Student: An aspartate on a helix of this target sits in a cluster of hydrogen bonds from the nanobody. The target is a GNAT family N-acetyltransferase from Vibrionales, possibly just one domain of it.

Target sequence: MLKIKIDLHKEEISWVTEIRQLNSDILHRHILPKLQHHSYLIDFEFNERESIGTIVSGNGNTLGHFTLL

Starting nanobody: DVQLVESGGGLVQPGGSLRLSCAASGFIFSSYYMGWFRQAPGKEREFIGAINRDTSITYYAVSEKGRFTISRDNSKNTLYLQMNSLRPEDTAVYYCAAKSNPFSLQNPESYDYWGQGTLVTVSS

Backbone model:
């Protein structure tokens, strides 16, 4: 099990959760229900070296961050 | 030898529908995210959408929501794009692509394999 911290900027919430794998599907499942507007594309970028990720819209806007703990 | 072969392109009237197929071979299809892109003349390759490994989640570009549907049949190693309500601005070469990396789904540079494309022309 992996521990991640998720921070959503516009929603002003942060939480820690445990996941089996770090991929777009699992992140999508945990994050989409907490977004105020979930009718648009969200994508995930991950820096393995720093264990930090970015949650981005289809327009390239940053929606939040996630960190592998 | 990895191959992705798109088919189903052609000439269609505005308001019409087309279904594109992408036949895959040379890799374990069910282990890959699959994506659809298109490129109109003089433009950059544009993300349409992607579908995850087990078909439970589809990811669509905001501009295409509601008109296009992505599906896959892992038993046939085939990816599909259903296009409805076609407009002249949908005229492009349509590409399927495959990636094993589970991030950056909208970035064409993150995709490992590409098809040669199929031309869709929407014109009266």
């Amino acid at each position: 099990m992996l521990k991640i911290k998720i921070d959503l900027h516009k929603e002003e919430i942060s939480w820690v959760t445990e996941i089996r794998q770090l991929n777009s599907d699992i992140l999508h499942r945990h994050i989409l229900p907490k977004l105020q507007h979930h009718s648009y594309l969200i994508d995930f970028e991950f820096n393995e070296r720093e264990s930090i990720g970015t949650i981005v819209s289809g327009n390239g806007n940053t929606l939040g961050h996630f960190t592998l703990l | 030898d990895v191959q992705l072969v798109e088919s189903g392109g052609g000439l269609v009237q505005p308001g019409g529908s087309l279904r594109l197929s992408c036949a895959a071979s040379g890799f374990i299809f069910s282990s890959y995210y699959m994506g659809w892109f298109r490129q109109a003349p003089g433009k950059e390759r544009e993300f349409i959408g992607a579908i995850n490994r087990d078909t439970s989640i589809t990811y669509y570009a905001v501009s295409e929501k509601g008109r296009f549907t992505i599906s896959r049949d892992n038993s046939k190693n085939t990816l599909y794009l259903q296009m409805n309500s076609l407009r002249p601005e949908d005229t492009a070469v349509y590409y399927c692509a495959a990636k094993s990396n589970p991030f950056s789904l909208q970035n064409p540079e993150s995709y490992d394999y590409w098809g040669q494309g199929t031309l869709v022309t929407v014109s009266s």

How do the two fit together?

Tutor: All the structures and binding outcomes here come from computation, not experiment. Numbering is sequential along each chain, with no antibody scheme. Your aspartate is target Asp25, hydrogen-bonded by the binder's Tyr33 in CDR1 and Asn52 and Tyr59 in CDR2. Nearby, CDR3 runs along a target strand at Asp43 and Phe44. Each trial alters the best design so far, the incumbent, and is compared with it.

Student: The first trial is Ile57→Asn in CDR2, where the isoleucine rests against target Asp25 and His28. What happens?

Tutor: It is a predicted loss, so the starting design remains the incumbent. The variant has no reliably placed complex. A plausible reason is that polar asparagine covers this part of the helix less well than a hydrophobic side chain.

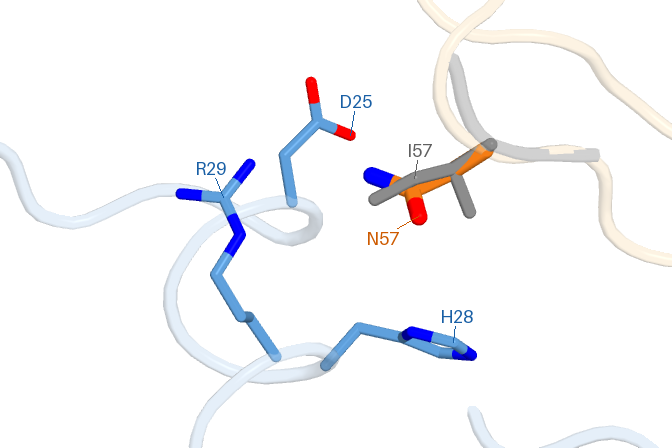
Ile57→Asn laid onto the earlier pose, with the old side chain gray, the new one orange, and target Asp25, His28 and Arg29 blue. Here and below, any dashes link polar atoms that lie close in one sampled model; only those that persist from model to model count as bonds in the text.

Student: Binder Asn107 in CDR3 has no steady partner on the target. What about Asn107→Arg?

Tutor: That brings a predicted gain, and Arg107 joins the incumbent. It forms a salt bridge with target Glu45. Arginine's length and positive charge probably let it use an acidic group that asparagine leaves unpaired.

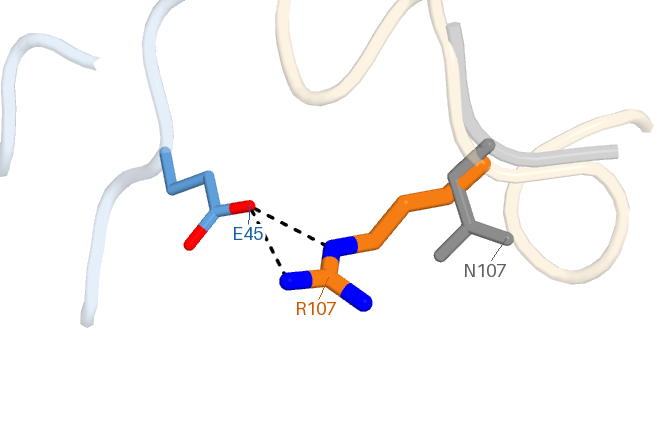
Asn107→Arg with target Glu45.

Student: Binder Phe103, also in CDR3, nestles among target Leu22, Asn23, Phe44 and Phe46. How does Phe103→Ile fare?

Tutor: The predicted loss is large, and Phe103 stays. No dependable binding arrangement emerges. Isoleucine is hydrophobic too, so the likely problem is shape: a short, branched chain cannot fill the space of a broad, flat ring.

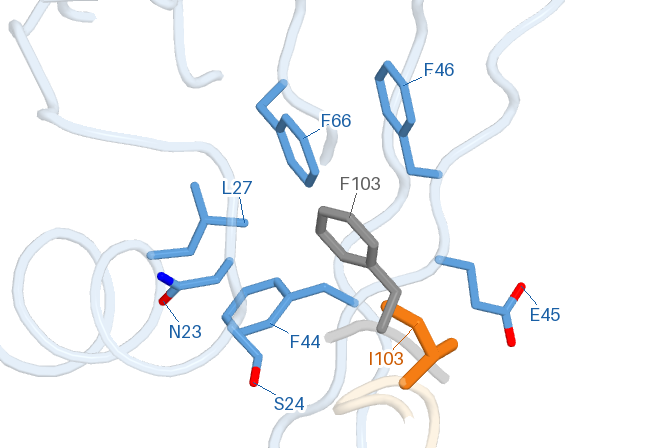
Phe103→Ile with target Asn23, Leu27, Phe44, Phe46 and Phe66.

Student: And Gln106→Ile? This CDR3 glutamine lies against target Leu41 and Asp43, and its backbone hydrogen-bonds to that aspartate.

Tutor: A predicted gain, so Ile106 is carried forward with Arg107. Isoleucine keeps those contacts, while binder Phe103 now reaches target Leu27 and binder Leu105 meets target Ser24. A nonpolar side chain may suit target Leu41 better and help the whole loop settle.

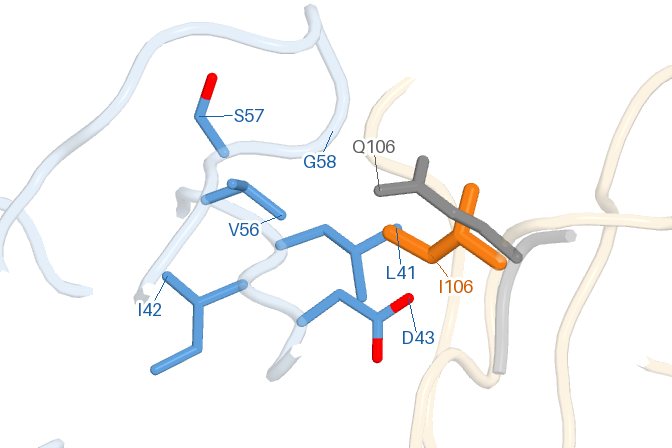
Gln106→Ile with target Leu41, Ile42, Asp43 and Gly58.

Student: Take Tyr33→Ser + Phe103→Leu. The tyrosine touches and hydrogen-bonds to target Asp25, and the phenylalanine occupies the hydrophobic patch around target Phe44.

Tutor: Together they give a large predicted loss, and neither is kept. The binder's placement becomes uncertain. Serine may be too short to reach the aspartate, and leucine lacks the ring, but this trial cannot separate their effects.

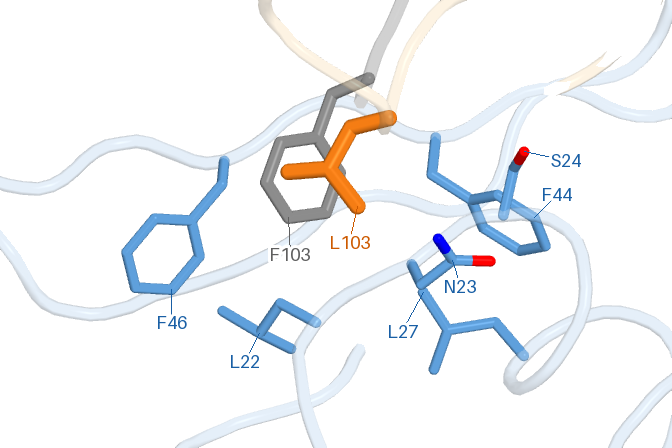
Phe103→Leu with target Leu22, Leu27, Phe44 and Phe46.

Student: Binder Ser104 pairs with target Phe44 through a hydrogen bond between their backbones. What does Ser104→Phe do?

Tutor: It causes a large predicted loss, leaving serine in place. The backbone bond survives and the new ring touches target Glu45, but binder Phe103 loses target Leu27. Bulk here may unseat the neighbouring ring, so an added contact need not help.

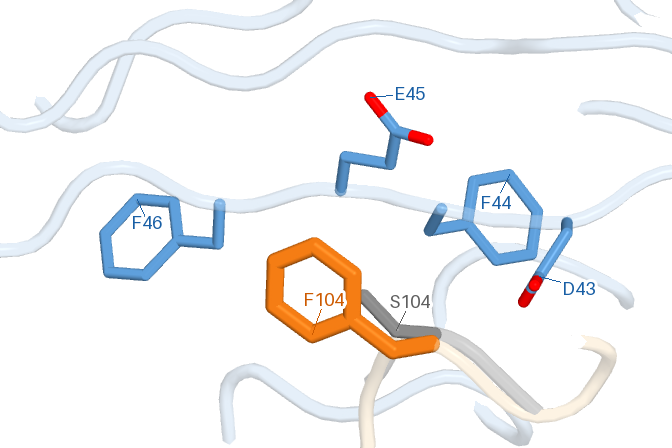
Ser104→Phe with target Asp43, Phe44, Glu45 and Phe46.

Student: What of Pro102→Gly + Ile106→Arg? The CDR3 proline touches target Asn23 and makes backbone hydrogen bonds with target Ser24. The isoleucine lies on target Leu41 and Asp43.

Tutor: The pair is dropped after a large predicted loss. The binder shifts, and Gly102 retains only a backbone bond to target Ser24. Arg106 stays on target Asp43 but trades Leu41 for Gly58 and a salt bridge with Glu45. Binder Phe103 also loses target Asn23, and binder Leu105 loses target Ser24. A floppier loop, poorer hydrophobic packing or both could be responsible.

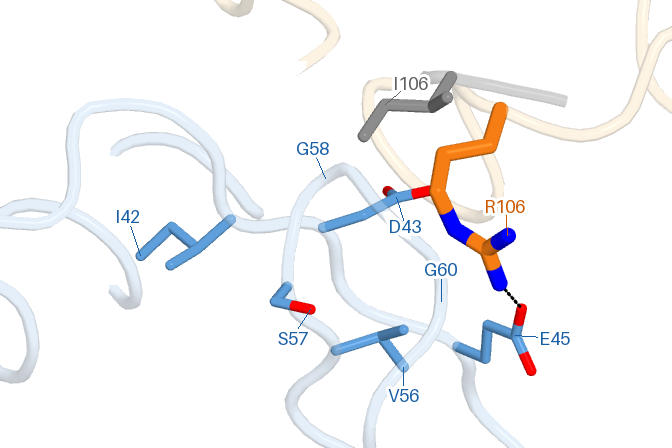
Ile106→Arg with target Asp43, Glu45 and Gly58.

Student: How about Ser104→His, at the position whose backbone pairs with target Phe44?

Tutor: This is a large predicted loss, and Ser104 remains. There is no trustworthy complex to inspect. With both histidine and phenylalanine faring badly, I infer that the position has little room for a ring.

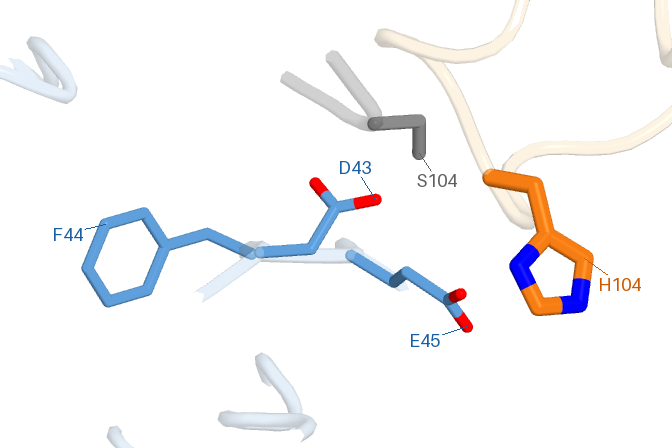
Ser104→His with target Asp43, Phe44 and Glu45.

Student: And Ile106→Arg alone, replacing the side chain against target Leu41 and Asp43?

Tutor: Alone it produces a large predicted loss, so Ile106 stays. The binding geometry is unresolved, but arginine evidently does harm even with binder Pro102 intact. Isoleucine ranks above both glutamine and arginine, which suggests a preference for something compact and nonpolar.

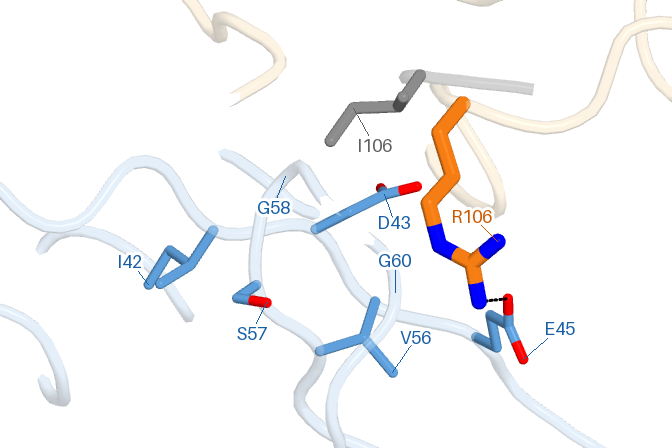
Ile106→Arg with target Ile42, Asp43, Glu45 and Gly58.

Student: Consider Ser104→Val + Leu105→Arg. The serine pairs with target Phe44, while the leucine touches target Ser24 and bonds through its backbone to target Asp43.

Tutor: The incumbent holds, as the predicted loss is large. The variant finds no convincing position on the target. Valine's branching could crowd the strand pairing, or arginine's charge could be poorly accommodated, and the pair cannot tell us which.

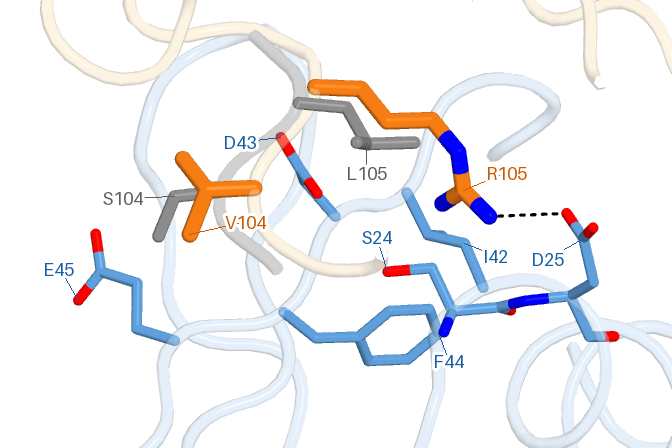
Ser104→Val + Leu105→Arg with target Ser24, Asp25, Asp43 and Phe44.

Student: What does Leu105→Arg do by itself, at that spot between target Ser24 and Asp43?

Tutor: It also gives a large predicted loss, and Leu105 is retained. Again the complex is uncertain. This replacement could account for the previous result, so valine's effect remains unknown. Despite the target's nearby acidic residues, a long, charged side chain seems to fit poorly here.

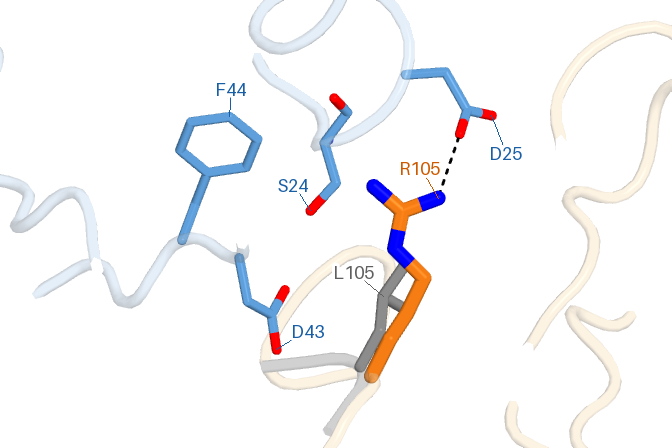
Leu105→Arg with target Ser24, Asp25, Asp43 and Phe44.

Student: Then Phe103→Arg + Ser104→Phe, changing the ring in the hydrophobic patch and the serine paired with target Phe44?

Tutor: A large predicted loss follows, and both are discarded. No contacts can be read with confidence. Burying a charge among nonpolar residues is probably costly, but Ser104→Phe is damaging alone, so arginine's share is unclear.

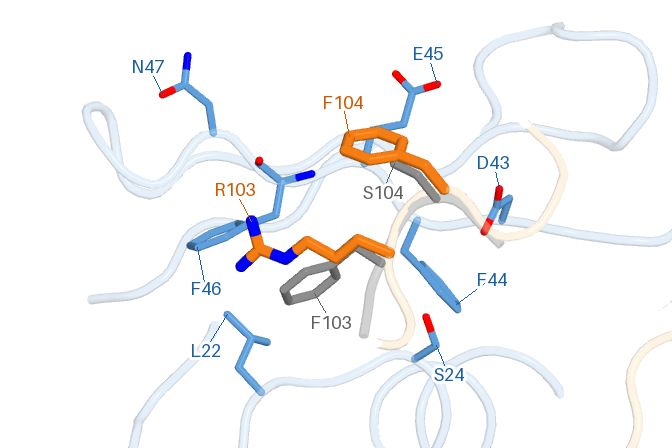
Phe103→Arg + Ser104→Phe laid onto the earlier pose, with target Leu22, Phe44, Glu45 and Phe46.

Student: In CDR1, Tyr33 leans on target Asp25 and hydrogen-bonds to it. What comes of Tyr33→Glu?

Tutor: The result is a large predicted loss, so tyrosine stays. The binder cannot be placed reliably. Glutamate puts a negative charge where a hydrogen-bond donor faces the aspartate, so repulsion and the missing ring are both likely causes.

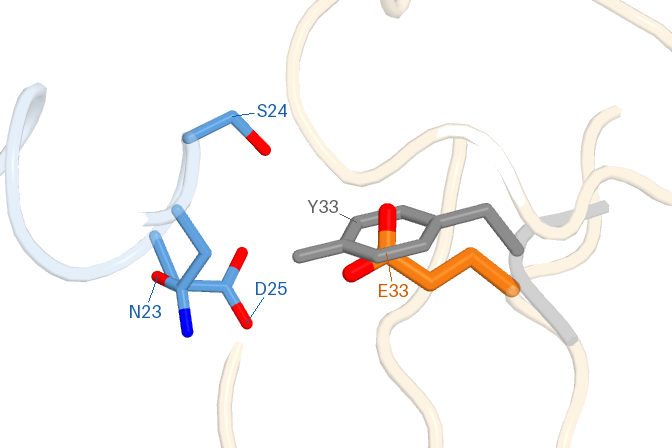
Tyr33→Glu with target Asn23, Ser24 and Asp25.

Student: How does Phe103→His compare? The phenylalanine contacts target Leu22, Asn23, Leu27, Phe44 and Phe46.

Tutor: It shows a large predicted loss and is not adopted. No well-defined complex results. Histidine is aromatic but smaller and more polar. Taken with isoleucine, this suggests that the patch needs a ring and hydrophobic bulk together.

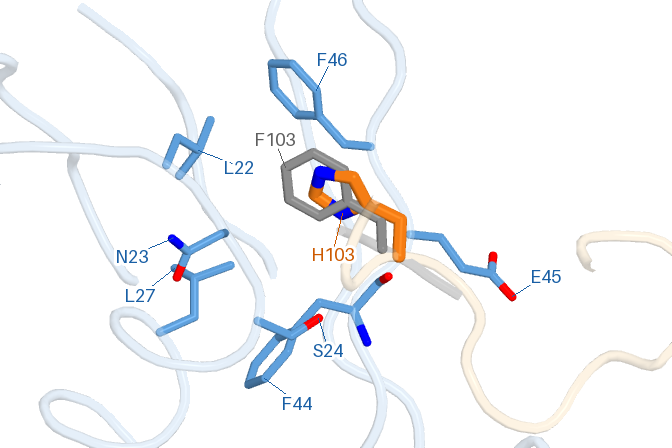
Phe103→His laid onto the earlier pose, with target Leu22, Leu27, Phe44 and Phe46.

Student: And Phe103→Ser + Leu105→Trp, replacing that same ring and the leucine beside target Ser24?

Tutor: They bring a large predicted loss, leaving the incumbent unchanged. The mode of binding is unclear. Serine would presumably leave the patch uncovered and tryptophan might crowd the helix, though neither is isolated here.

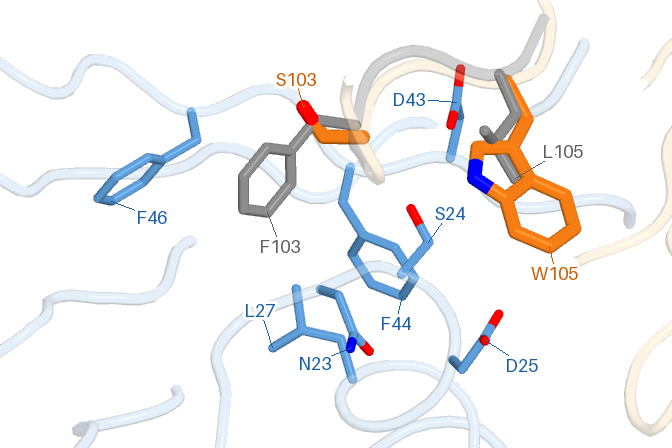
Phe103→Ser + Leu105→Trp laid onto the earlier pose, with target Ser24, Leu27, Phe44 and Phe46.

Student: What about Thr55→Gly + Ser110→Lys? Neither the CDR2 threonine nor the CDR3 serine touches the target consistently.

Tutor: This is a predicted gain, and both enter the incumbent. Neither new residue makes a lasting contact, so the contacts do not explain it. Glycine might ease a turn, or lysine might complement the target's acidic residues from a distance, but neither can be credited alone.

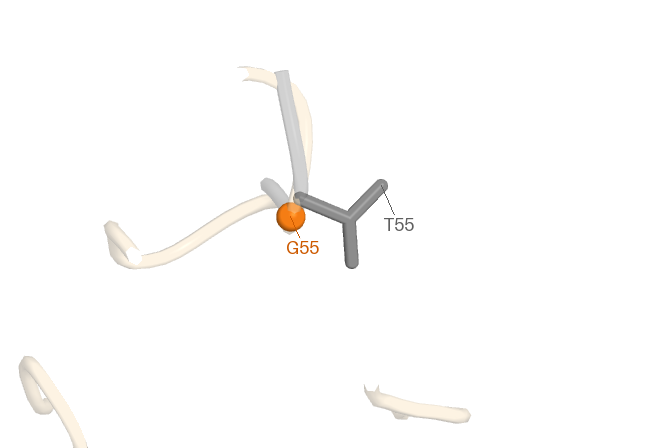
Thr55→Gly, with no target residue near enough to be drawn.

Student: Binder Tyr59 hydrogen-bonds to target Asp25 and rests on target His28. What happens with Tyr59→Gln?

Tutor: Tyrosine stays, because the predicted loss is large. Glutamine touches and hydrogen-bonds to target His28, but the bond to target Asp25 disappears, and binder Phe103 loses target Leu27. The new bond apparently cannot make up for tyrosine's reach to the aspartate.

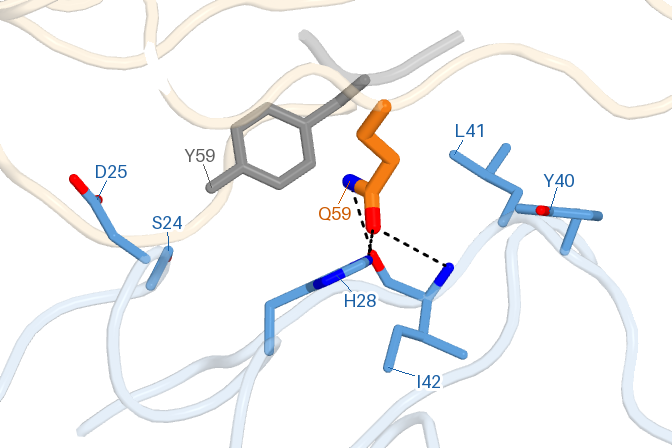
Tyr59→Gln with target Ser24, Asp25, His28 and Leu41.

Student: How does Phe103→Tyr + Leu105→Asn fare? The ring sits in the hydrophobic patch, and the leucine touches target Ser24 with its backbone bonded to target Asp43.

Tutor: It is a large predicted loss, and neither is carried forward. Tyr103 hydrogen-bonds to target Glu48 but loses target Leu27 and Phe44. Asn105 keeps only its backbone bond. Binder Tyr59 gains a hydrogen bond to target Ser24, while binder Ser104 bonds to the backbone of target Phe44 without the former backbone pairing. The added polarity may pull the loop out of its seat, and either replacement could contribute.

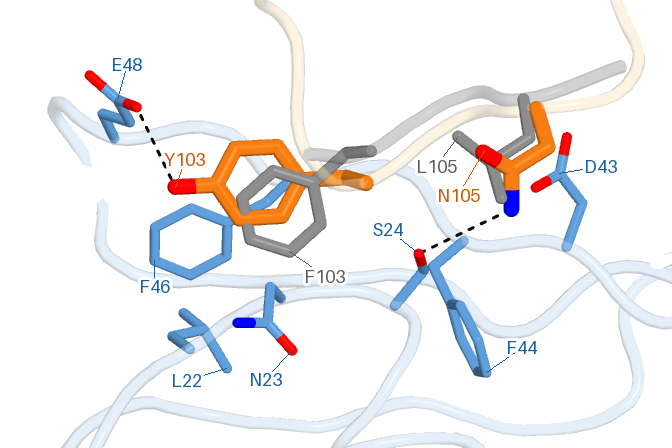
Phe103→Tyr + Leu105→Asn with target Ser24, Asp43, Phe44, Phe46 and Glu48.

Student: Which design is best overall?

Tutor: The one carrying Thr55→Gly + Gln106→Ile + Asn107→Arg + Ser110→Lys. It shows a large predicted gain over the start, and its interface is modelled with confidence.

Its sequence: DVQLVESGGGLVQPGGSLRLSCAASGFIFSSYYMGWFRQAPGKEREFIGAINRDGSITYYAVSEKGRFTISRDNSKNTLYLQMNSLRPEDTAVYYCAAKSNPFSLIRPEKYDYWGQGTLVTVSS

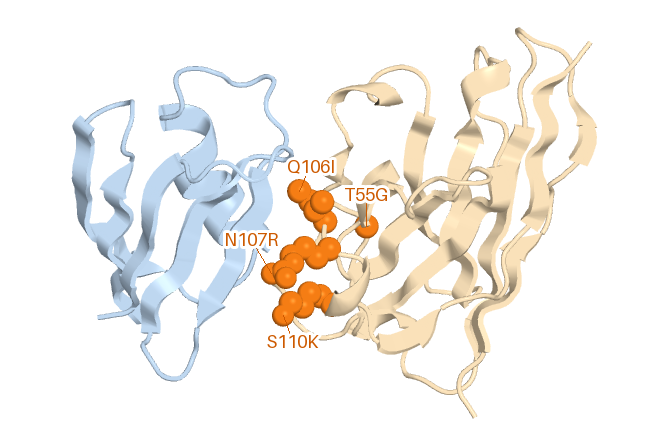
The whole final complex, with the target pale blue, the binder pale orange, and side chains that differ from the start as orange spheres.

Student: So what does this target want from a binder?

Tutor: The predictions favor hydrogen-bond donors around target Asp25, supplied by binder Tyr33, Asn52 and Tyr59, with hydrophobic Ile57 alongside. In CDR3 they favor phenylalanine at 103 for the hydrophobic patch, small serine at 104 for pairing with the strand, nonpolar Leu105 and Ile106, and Arg107 opposite target Glu45.

Binder Pro102 meets the start of the helix, though its own contribution is never isolated, and Gly55 and Lys110 are supported only as a pair. Framework Phe47 and Val62 cover target Leu41 and Tyr40 but, like binder Asn52, are never varied.

The predictions disfavor an acid at binder position 33, the shorter polar replacements at 57 and 59, smaller or more polar residues at 103, rings at 104, and arginine at 105 or 106. Positive charge seems to help where it can reach an acidic partner without displacing hydrophobic packing.